# Designing a minibinder for Sjogren's syndrome scleroderma autoantigen 1

The target was an archaeal Sjogren's syndrome scleroderma autoantigen 1, or possibly one domain of it.

Target sequence: MREENIRKMSNALLSGATMLAESCPKCNAPLFRFPDGSIKCVACGWVPEGKTEKERNLGKGKGDYPLIYNSLRDLSYKSILKAIEVAQKSDDINLALQLIDRSLSILLKLKELGEL

Starting minibinder, 88 residues: NPAEAFANDVASTFIDIVLNSGKPLSMIERILRRHAREGRSGLGTFLKVFKGRLKSVKKDKKLSGRDKRRLIRFLKRAVKIFKEVANN

In silico complex, binder last:
Amino acid sequence: MREENIRKMSNALLSGATMLAESCPKCNAPLFRFPDGSIKCVACGWVPEGKTEKERNLGKGKGDYPLIYNSLRDLSYKSILKAIEVAQKSDDINLALQLIDRSLSILLKLKELGEL
Amino acid sequence: NPAEAFANDVASTFIDIVLNSGKPLSMIERILRRHAREGRSGLGTFLKVFKGRLKSVKKDKKLSGRDKRRLIRFLKRAVKIFKEVANN
């Protein structure tokens, strides 16, 4: 099925994706990075999974932030959601805004590190 | 060699676009240039592989004259594009 895979790869390039040197671990076809940052195999549908279940855009470079990056990112998201809940249920708006501000600062710093 | 295997997959994919997509060559050239700039490593290997494909297409007797002409035109431009990207 080489011709069928080539057509799928051609469609990916025409849609703006970039062929990567890495190959799919399931079918050995080349992987593609799409403009939204996602990486997937267009031949078989395989997607990379990080340590958390919902993926990550693995094309964000050569992240050498294995456990700490993922843990801080996940903690920051959970803290923002909790702070919103606290603000809605208690009138301690200053505490909620402080939690949101610190969590956003962590996420911004992680975004800057991931772009390196 | 993994670098040659990758370059061959890229070459085969762009050749398929030239033959089967119906898009103008100028569009396909812009896509190749974007790809070369984003991928950037191994441009010498890409030059080697694309030059080899150009030679093979010139000798291929099974291609129609129009398809052959389009491929030769694209592959000549592709070699030039890789040289331009390598010089930046």

Every structure and binding outcome here was predicted by computation, and none was measured.

## The binder's two contact helices

Round 1 made four changes to the binder: V10->I, D16->F, I17->V and I31->Y. V10 had touched target M19, and I31 target L14. D16 had lain against target I6 and hydrogen-bonded to S10, while I17 had covered target S10, L13 and L14.

Predicted affinity decreased sharply, and the starting sequence remained the working design. No reliable binding arrangement emerged. Phenylalanine cannot make aspartate's hydrogen bond, which may have contributed.

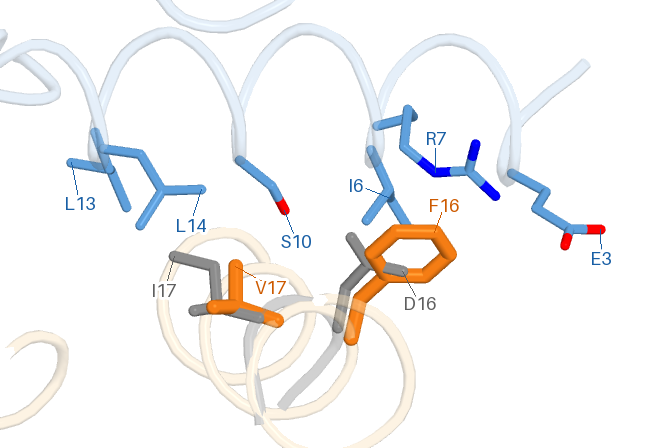
D16->F and I17->V are overlaid on the earlier pose near target I6, S10, L13 and L14, with old side chains gray, new ones orange and target residues blue. Each close-up shows one of several predicted models, with close polar atoms joined by dashes; the text goes by what most predictions agree on, which may be fewer bonds.

Round 2 combined T13->V, M27->E, R34->K and E38->F. Binder T13 had sat among target M9, S10, L13 and M19, and M27 had grazed target L14. R34 had hydrogen-bonded to the target backbone at G16 and A17, and both R34 and E38 to target T18.

This was a better predicted binder and became the working design. V13 kept threonine's contacts, including a backbone hydrogen bond to target S10, and added target I6. F38 rested on target M19, L20 and A21. K34 retained only the G16 bond, and E27 had no stable contact. Extra nonpolar contact plausibly outweighed the lost hydrogen bonds, though no single change could be credited.

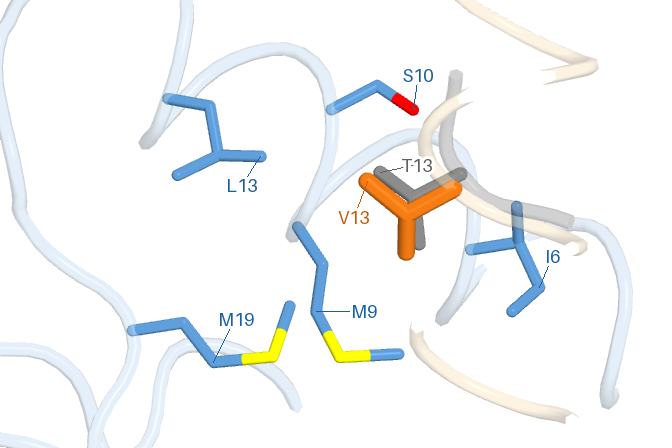
T13->V is shown among target I6, M9, S10, L13 and M19.

Round 3 tried I17->M and R37->K. Binder I17 had contacted target S10, L13 and L14, and R37 had formed a salt bridge with target D64.

The pair was predicted to be harmless but was not kept. M17 reached the same residues as isoleucine, while K37 made no lasting contact. A flexible hydrophobic side chain apparently suited the target's leucines too, and the salt bridge seemed dispensable.

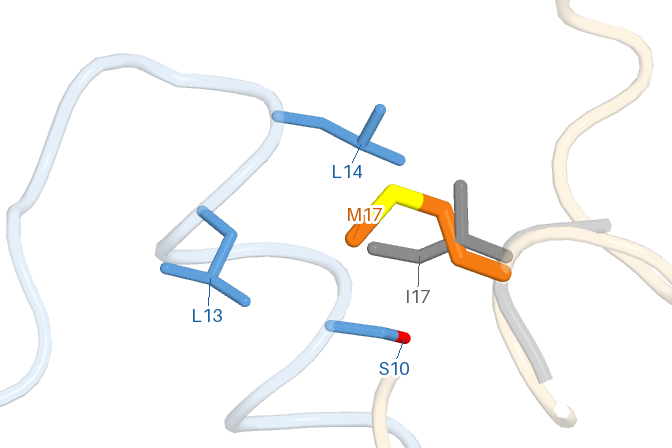
I17->M appears beside target S10, L13 and L14.

## Around target L13 and the G16 to A21 loop

Round 4 brought F14->L, I17->R, K34->R and H35->N. Binder F14 and I17 had both touched target L13. K34 had hydrogen-bonded to the backbone of target G16, and H35 to that of M19 while resting against target T18 and M19.

The variant ranked far lower and could not be placed on the target with confidence. The starting design had accommodated R34, so the other changes were likelier causes, perhaps especially the charge of R17 beside the target's leucines.

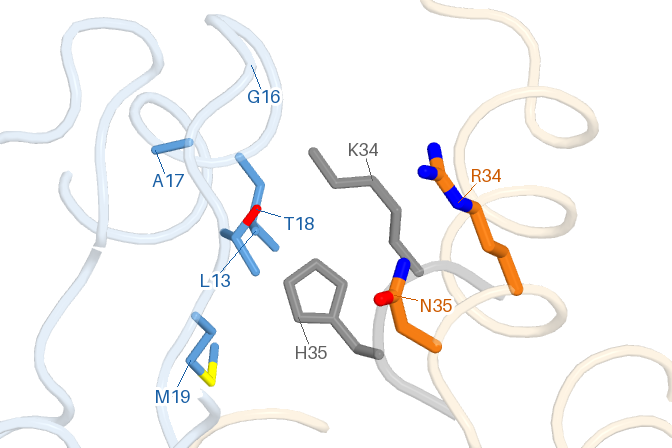
H35->N and K34->R are superimposed on the earlier pose by target G16, A17, T18 and M19.

Round 5 paired D9->S with H35->F. Binder D9 had only brushed target I6 and P30, whereas H35 had held the backbone of target M19.

The result was a much poorer predicted binder, with no dependable pose. Phenylalanine offers a ring without histidine's hydrogen-bonding nitrogens, so it may have left the target backbone without a partner.

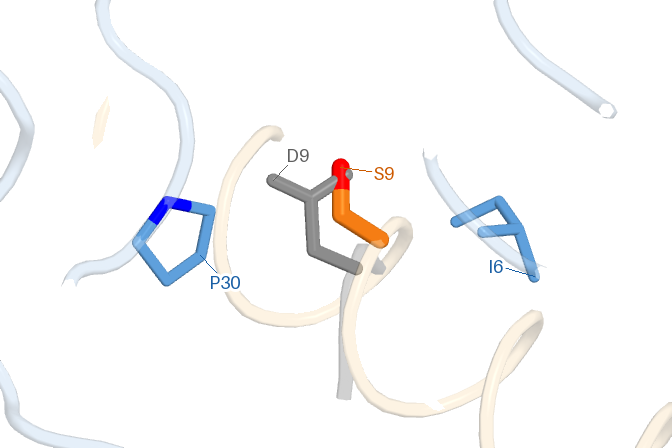
D9->S is drawn on the earlier pose near target I6 and P30.

In round 6 the changes were D16->E and F38->V. Binder D16 had touched target I6 and hydrogen-bonded to S10, and F38 had spanned target M19, L20 and A21.

Predicted affinity decreased. E16 still met I6 but lost the hydrogen bond, and V38 reached only A21. Glutamate may have been too long for its site, valine too short to cover the loop, or both.

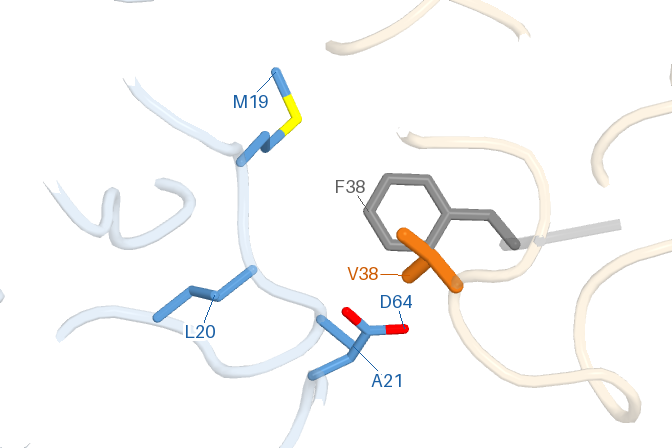
F38->V is shown with target M19, L20 and A21.

Round 7 tested F14->E with H35->F. Binder F14 had leaned on target L13, and H35 on target T18 and M19.

Together they were predicted to be very harmful, leaving no convincing complex. Besides removing the hydrogen-bonding group at position 35, the pair put a charge where a ring had met leucine, which was probably costly to bury.

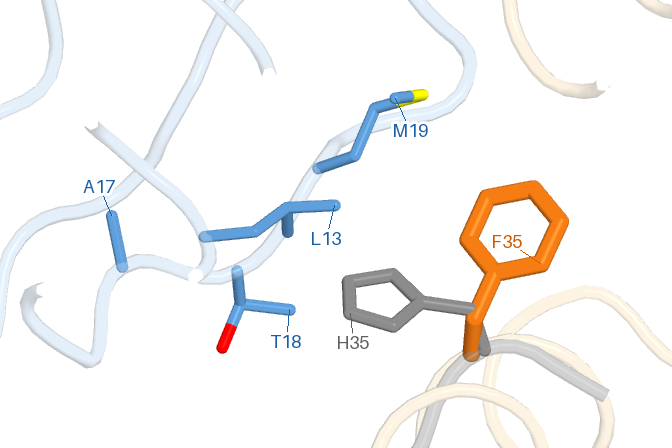
H35->F is overlaid on the earlier pose beside target L13, T18 and M19.

Round 8 introduced I17->F and H35->Y. Binder I17 had fitted against target S10, L13 and L14, and H35 had bonded to the backbone of target M19.

This design ranked far below the working design, and its placement was uncertain. Both replacements were larger than the originals, so crowding was a plausible cause.

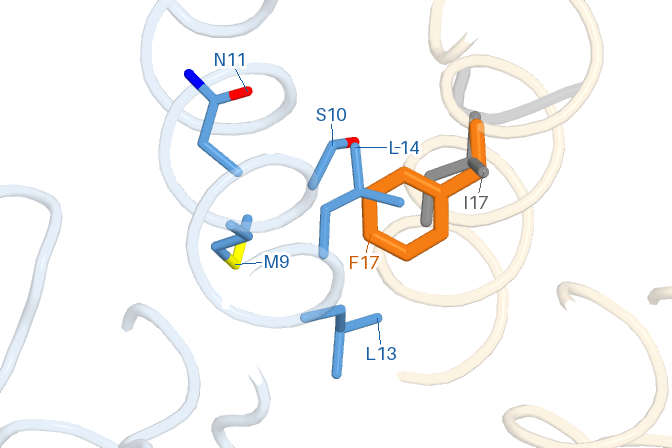
I17->F is set on the earlier pose near target S10, L13 and L14.

Round 9 made V13->T, F14->Y, I17->L and H35->W. Binder V13, F14 and I17 had clustered around target L13, with H35 against target T18 and M19.

Predicted affinity fell steeply, and no trustworthy pose remained. T13 had been accommodated in the starting design, which pointed toward the bulky tryptophan or the altered shapes at positions 14 and 17.

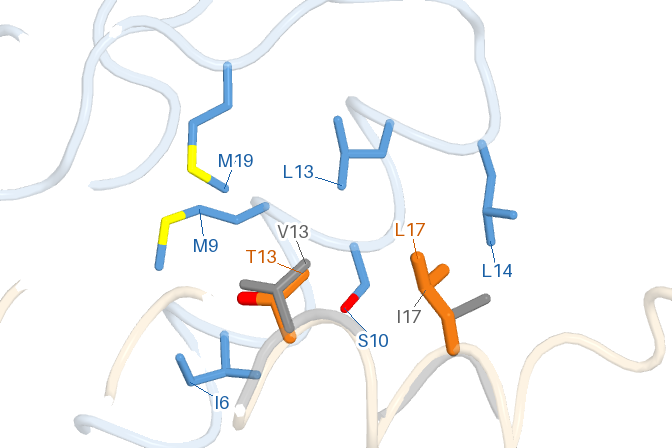
V13->T and I17->L are superimposed on the earlier pose among target M9, S10, L13, L14 and M19.

Round 10 joined H35->Q to G39->D. Binder H35 had touched target T18 and M19 and bonded to the latter's backbone. G39, in a binder loop, had made no consistent contact.

Predicted affinity increased, and both changes entered the working design. Q35 preserved the contact and hydrogen bond with target M19, which D39 just grazed. Binder V10 also regained contact with M19, and F38 reached target T18. Glutamine can place a polar group at about histidine's reach, which the shorter asparagine and the other aromatics perhaps could not, although D39 may also have contributed.

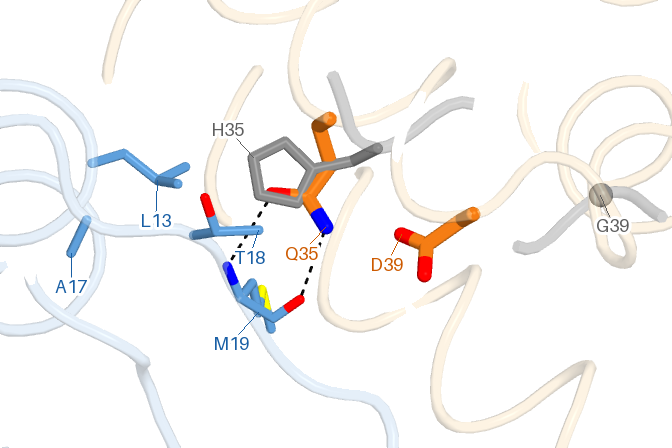
H35->Q and G39->D appear with target L13, A17, T18 and M19.

## Along the first helix and its flanks

Round 11 comprised V10->I, N20->P, S21->V and F38->H. Binder V10 had touched target M19, and N20 target R7. S21 had skimmed target L14, and F38 had lain over target T18 and L20.

A far poorer predicted binder resulted, with no well-defined pose. Proline lacks the backbone NH that helices use for hydrogen bonding, so it may have distorted the end of the binder's first helix.

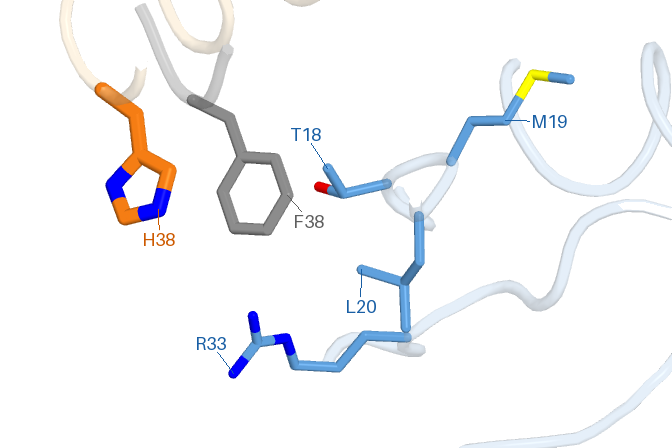
F38->H is drawn on the earlier pose with target T18, M19, L20 and R33.

Round 12 shortened two binder side chains with D9->S and V13->A. D9 had met target P30, and V13 had nestled among target M9, S10, L13 and M19.

The ranking hardly moved, and the working design stood. S9 touched target M19, while A13 kept only target M9 and the backbone bond to S10. Added contact between binder D16 and target R7 and S10 may have compensated. Tolerance of S9 here also suggested that H35->F had been the main problem in round 5.

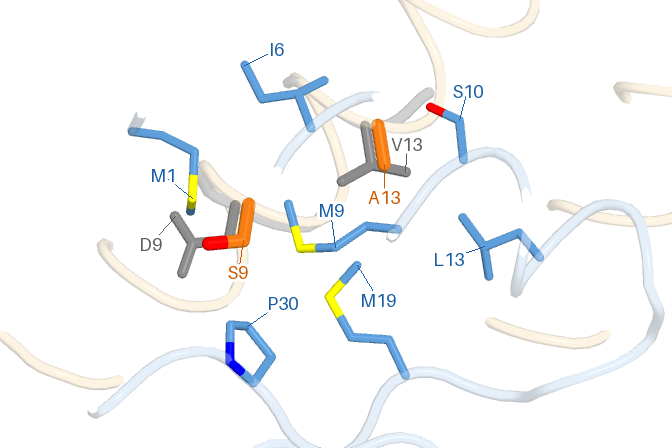
V13->A and D9->S are shown near target M9, S10, M19 and P30.

Round 13 applied V10->E, I17->D, N20->S and D39->Y. Binder V10 had contacted target M19, which D39 had only brushed. I17 had covered target S10, L13 and L14, and N20 had met target R7.

The set was predicted to be strongly harmful and yielded no credible complex. Two hydrophobic contact residues had become acids, and the cost of stripping water from their charges was a likely reason.

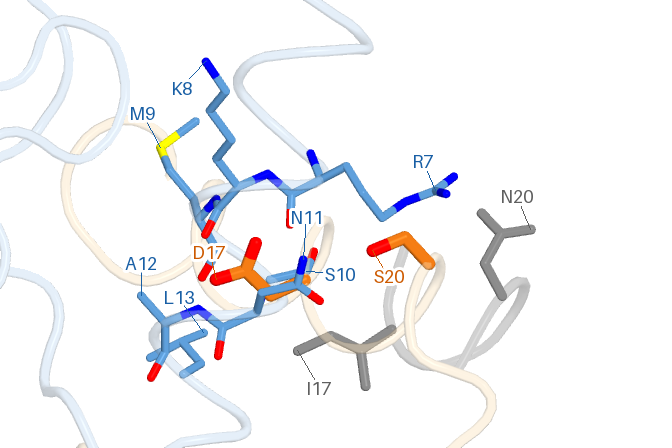
I17->D and N20->S are overlaid on the earlier pose along target R7, S10 and L13.

## Aromatic contacts on both helices

Round 14 tried F6->M, F14->Y, N20->F and D39->S. Binder F6 had rested on target M19, L20 and A21, F14 on target L13, and N20 on target R7. D39 had lightly touched target M19.

The variant ranked much lower. M6 met target M19, A21 and P30 but not L20, Y14 stayed on L13, and F20 and S39 merely grazed R7 and M19, respectively. Binder V13 lost target M19, and D9 lost target P30. A looser fit against the target's loops was possible, but these modest shifts did not fully explain so large a drop.

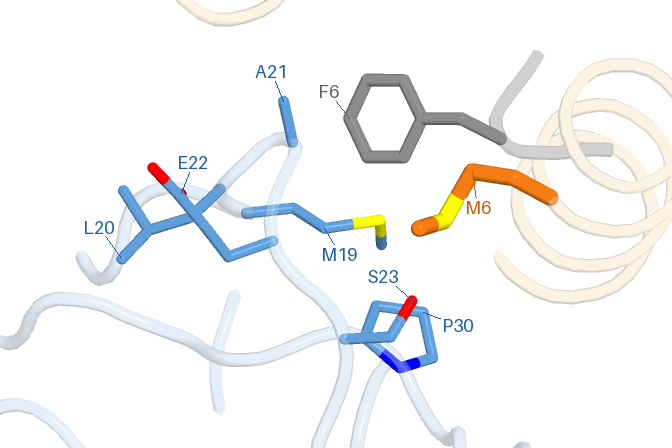
F6->M appears beside target M19, L20, A21 and P30.

Round 15 combined F6->H, F14->V, I17->K and K34->E. Binder F6 had covered target M19 through A21, F14 and I17 had shared target L13, and K34 had bonded to the backbone of target G16.

Predicted affinity dropped heavily, with no reliable pose to inspect. The first three changes all reduced hydrophobic character, and glutamate cannot donate a hydrogen bond as lysine does. Either effect could have been responsible.

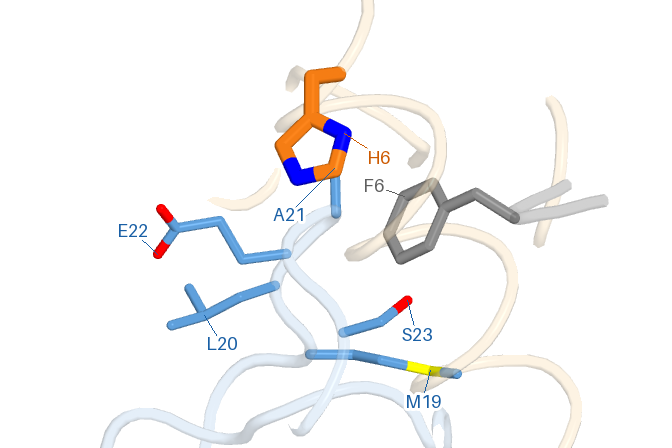
F6->H is set on the earlier pose near target M19, L20 and A21.

Round 16 paired F14->Y with I31->F. Binder F14 had touched target L13, and I31 target L14.

This was a poorer predicted binder. Y14 retained L13 and F31 reached both leucines, but binder V13 lost target L13, N20 lost target R7, and K34 lost its bond to target G16. The added bulk may have nudged these neighbors away, or tyrosine's hydroxyl may have suited the nonpolar site poorly.

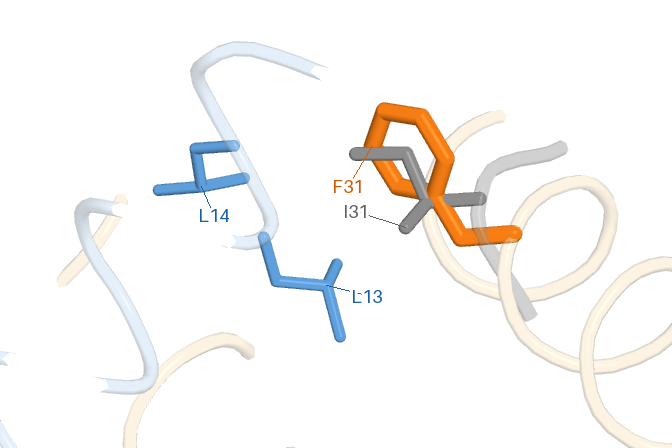
I31->F is shown against target L13 and L14.

Round 17 tested S12->N and F38->H. Binder S12 had skimmed target I6, and F38 had contacted target T18 and L20.

Predicted affinity was essentially unchanged, and neither change was carried forward. N12 still only grazed I6, while H38 kept T18 and gave up L20. A polar ring seemed adequate here, making F38->H an unlikely sole cause of the drop in round 11.

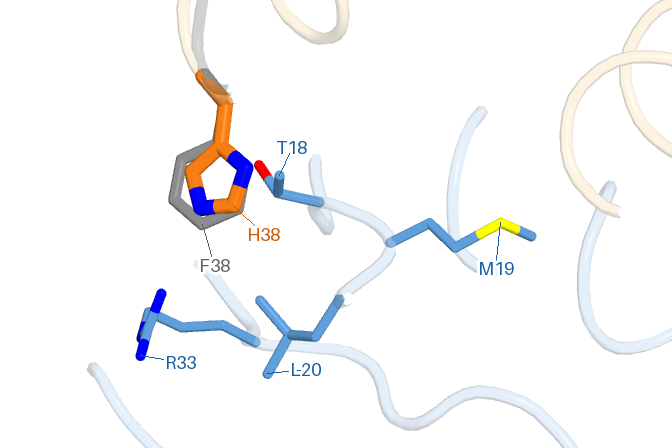
F38->H appears with target T18, M19, L20 and R33.

## The whole interface

The best design overall came from round 10. It ranked higher than the start, had a confidently predicted interface, and carried T13->V, M27->E, R34->K, H35->Q, E38->F and G39->D.

Final sequence: NPAEAFANDVASVFIDIVLNSGKPLSEIERILRKQARFDRSGLGTFLKVFKGRLKSVKKDKKLSGRDKRRLIRFLKRAVKIFKEVANN

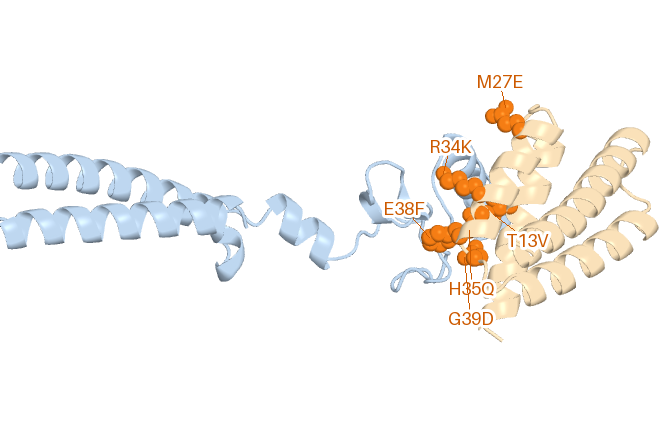
The final complex is shown with the target pale blue, the binder pale orange and the side chains that differ from the start as orange spheres.

The predictions favored a hydrophobic face on the binder's first helix: F6 on target M19 through A21, V10 on target M19, V13 among target M9, L13 and M19, and F14 and I17 at target L13. Binder I17 and I31 covered target L14. Alanine at 13 and methionine at 17 were tolerated, while every variant that replaced F14 ranked lower.

They also favored well-placed polar groups around that face. Binder D16 formed a hydrogen bond with target S10 and a salt bridge with target R7, while K34 and Q35 bonded to the target backbone at G16 and M19. At binder position 38, a ring, either phenylalanine or histidine, suited the target's loop.

Because changes always came in groups, the warnings remained inferences. The predictions argued against charges at binder positions 10, 14 and 17, proline at 20, and any side chain at 16 or 35 that gave up the hydrogen bond, particularly a large aromatic at 35.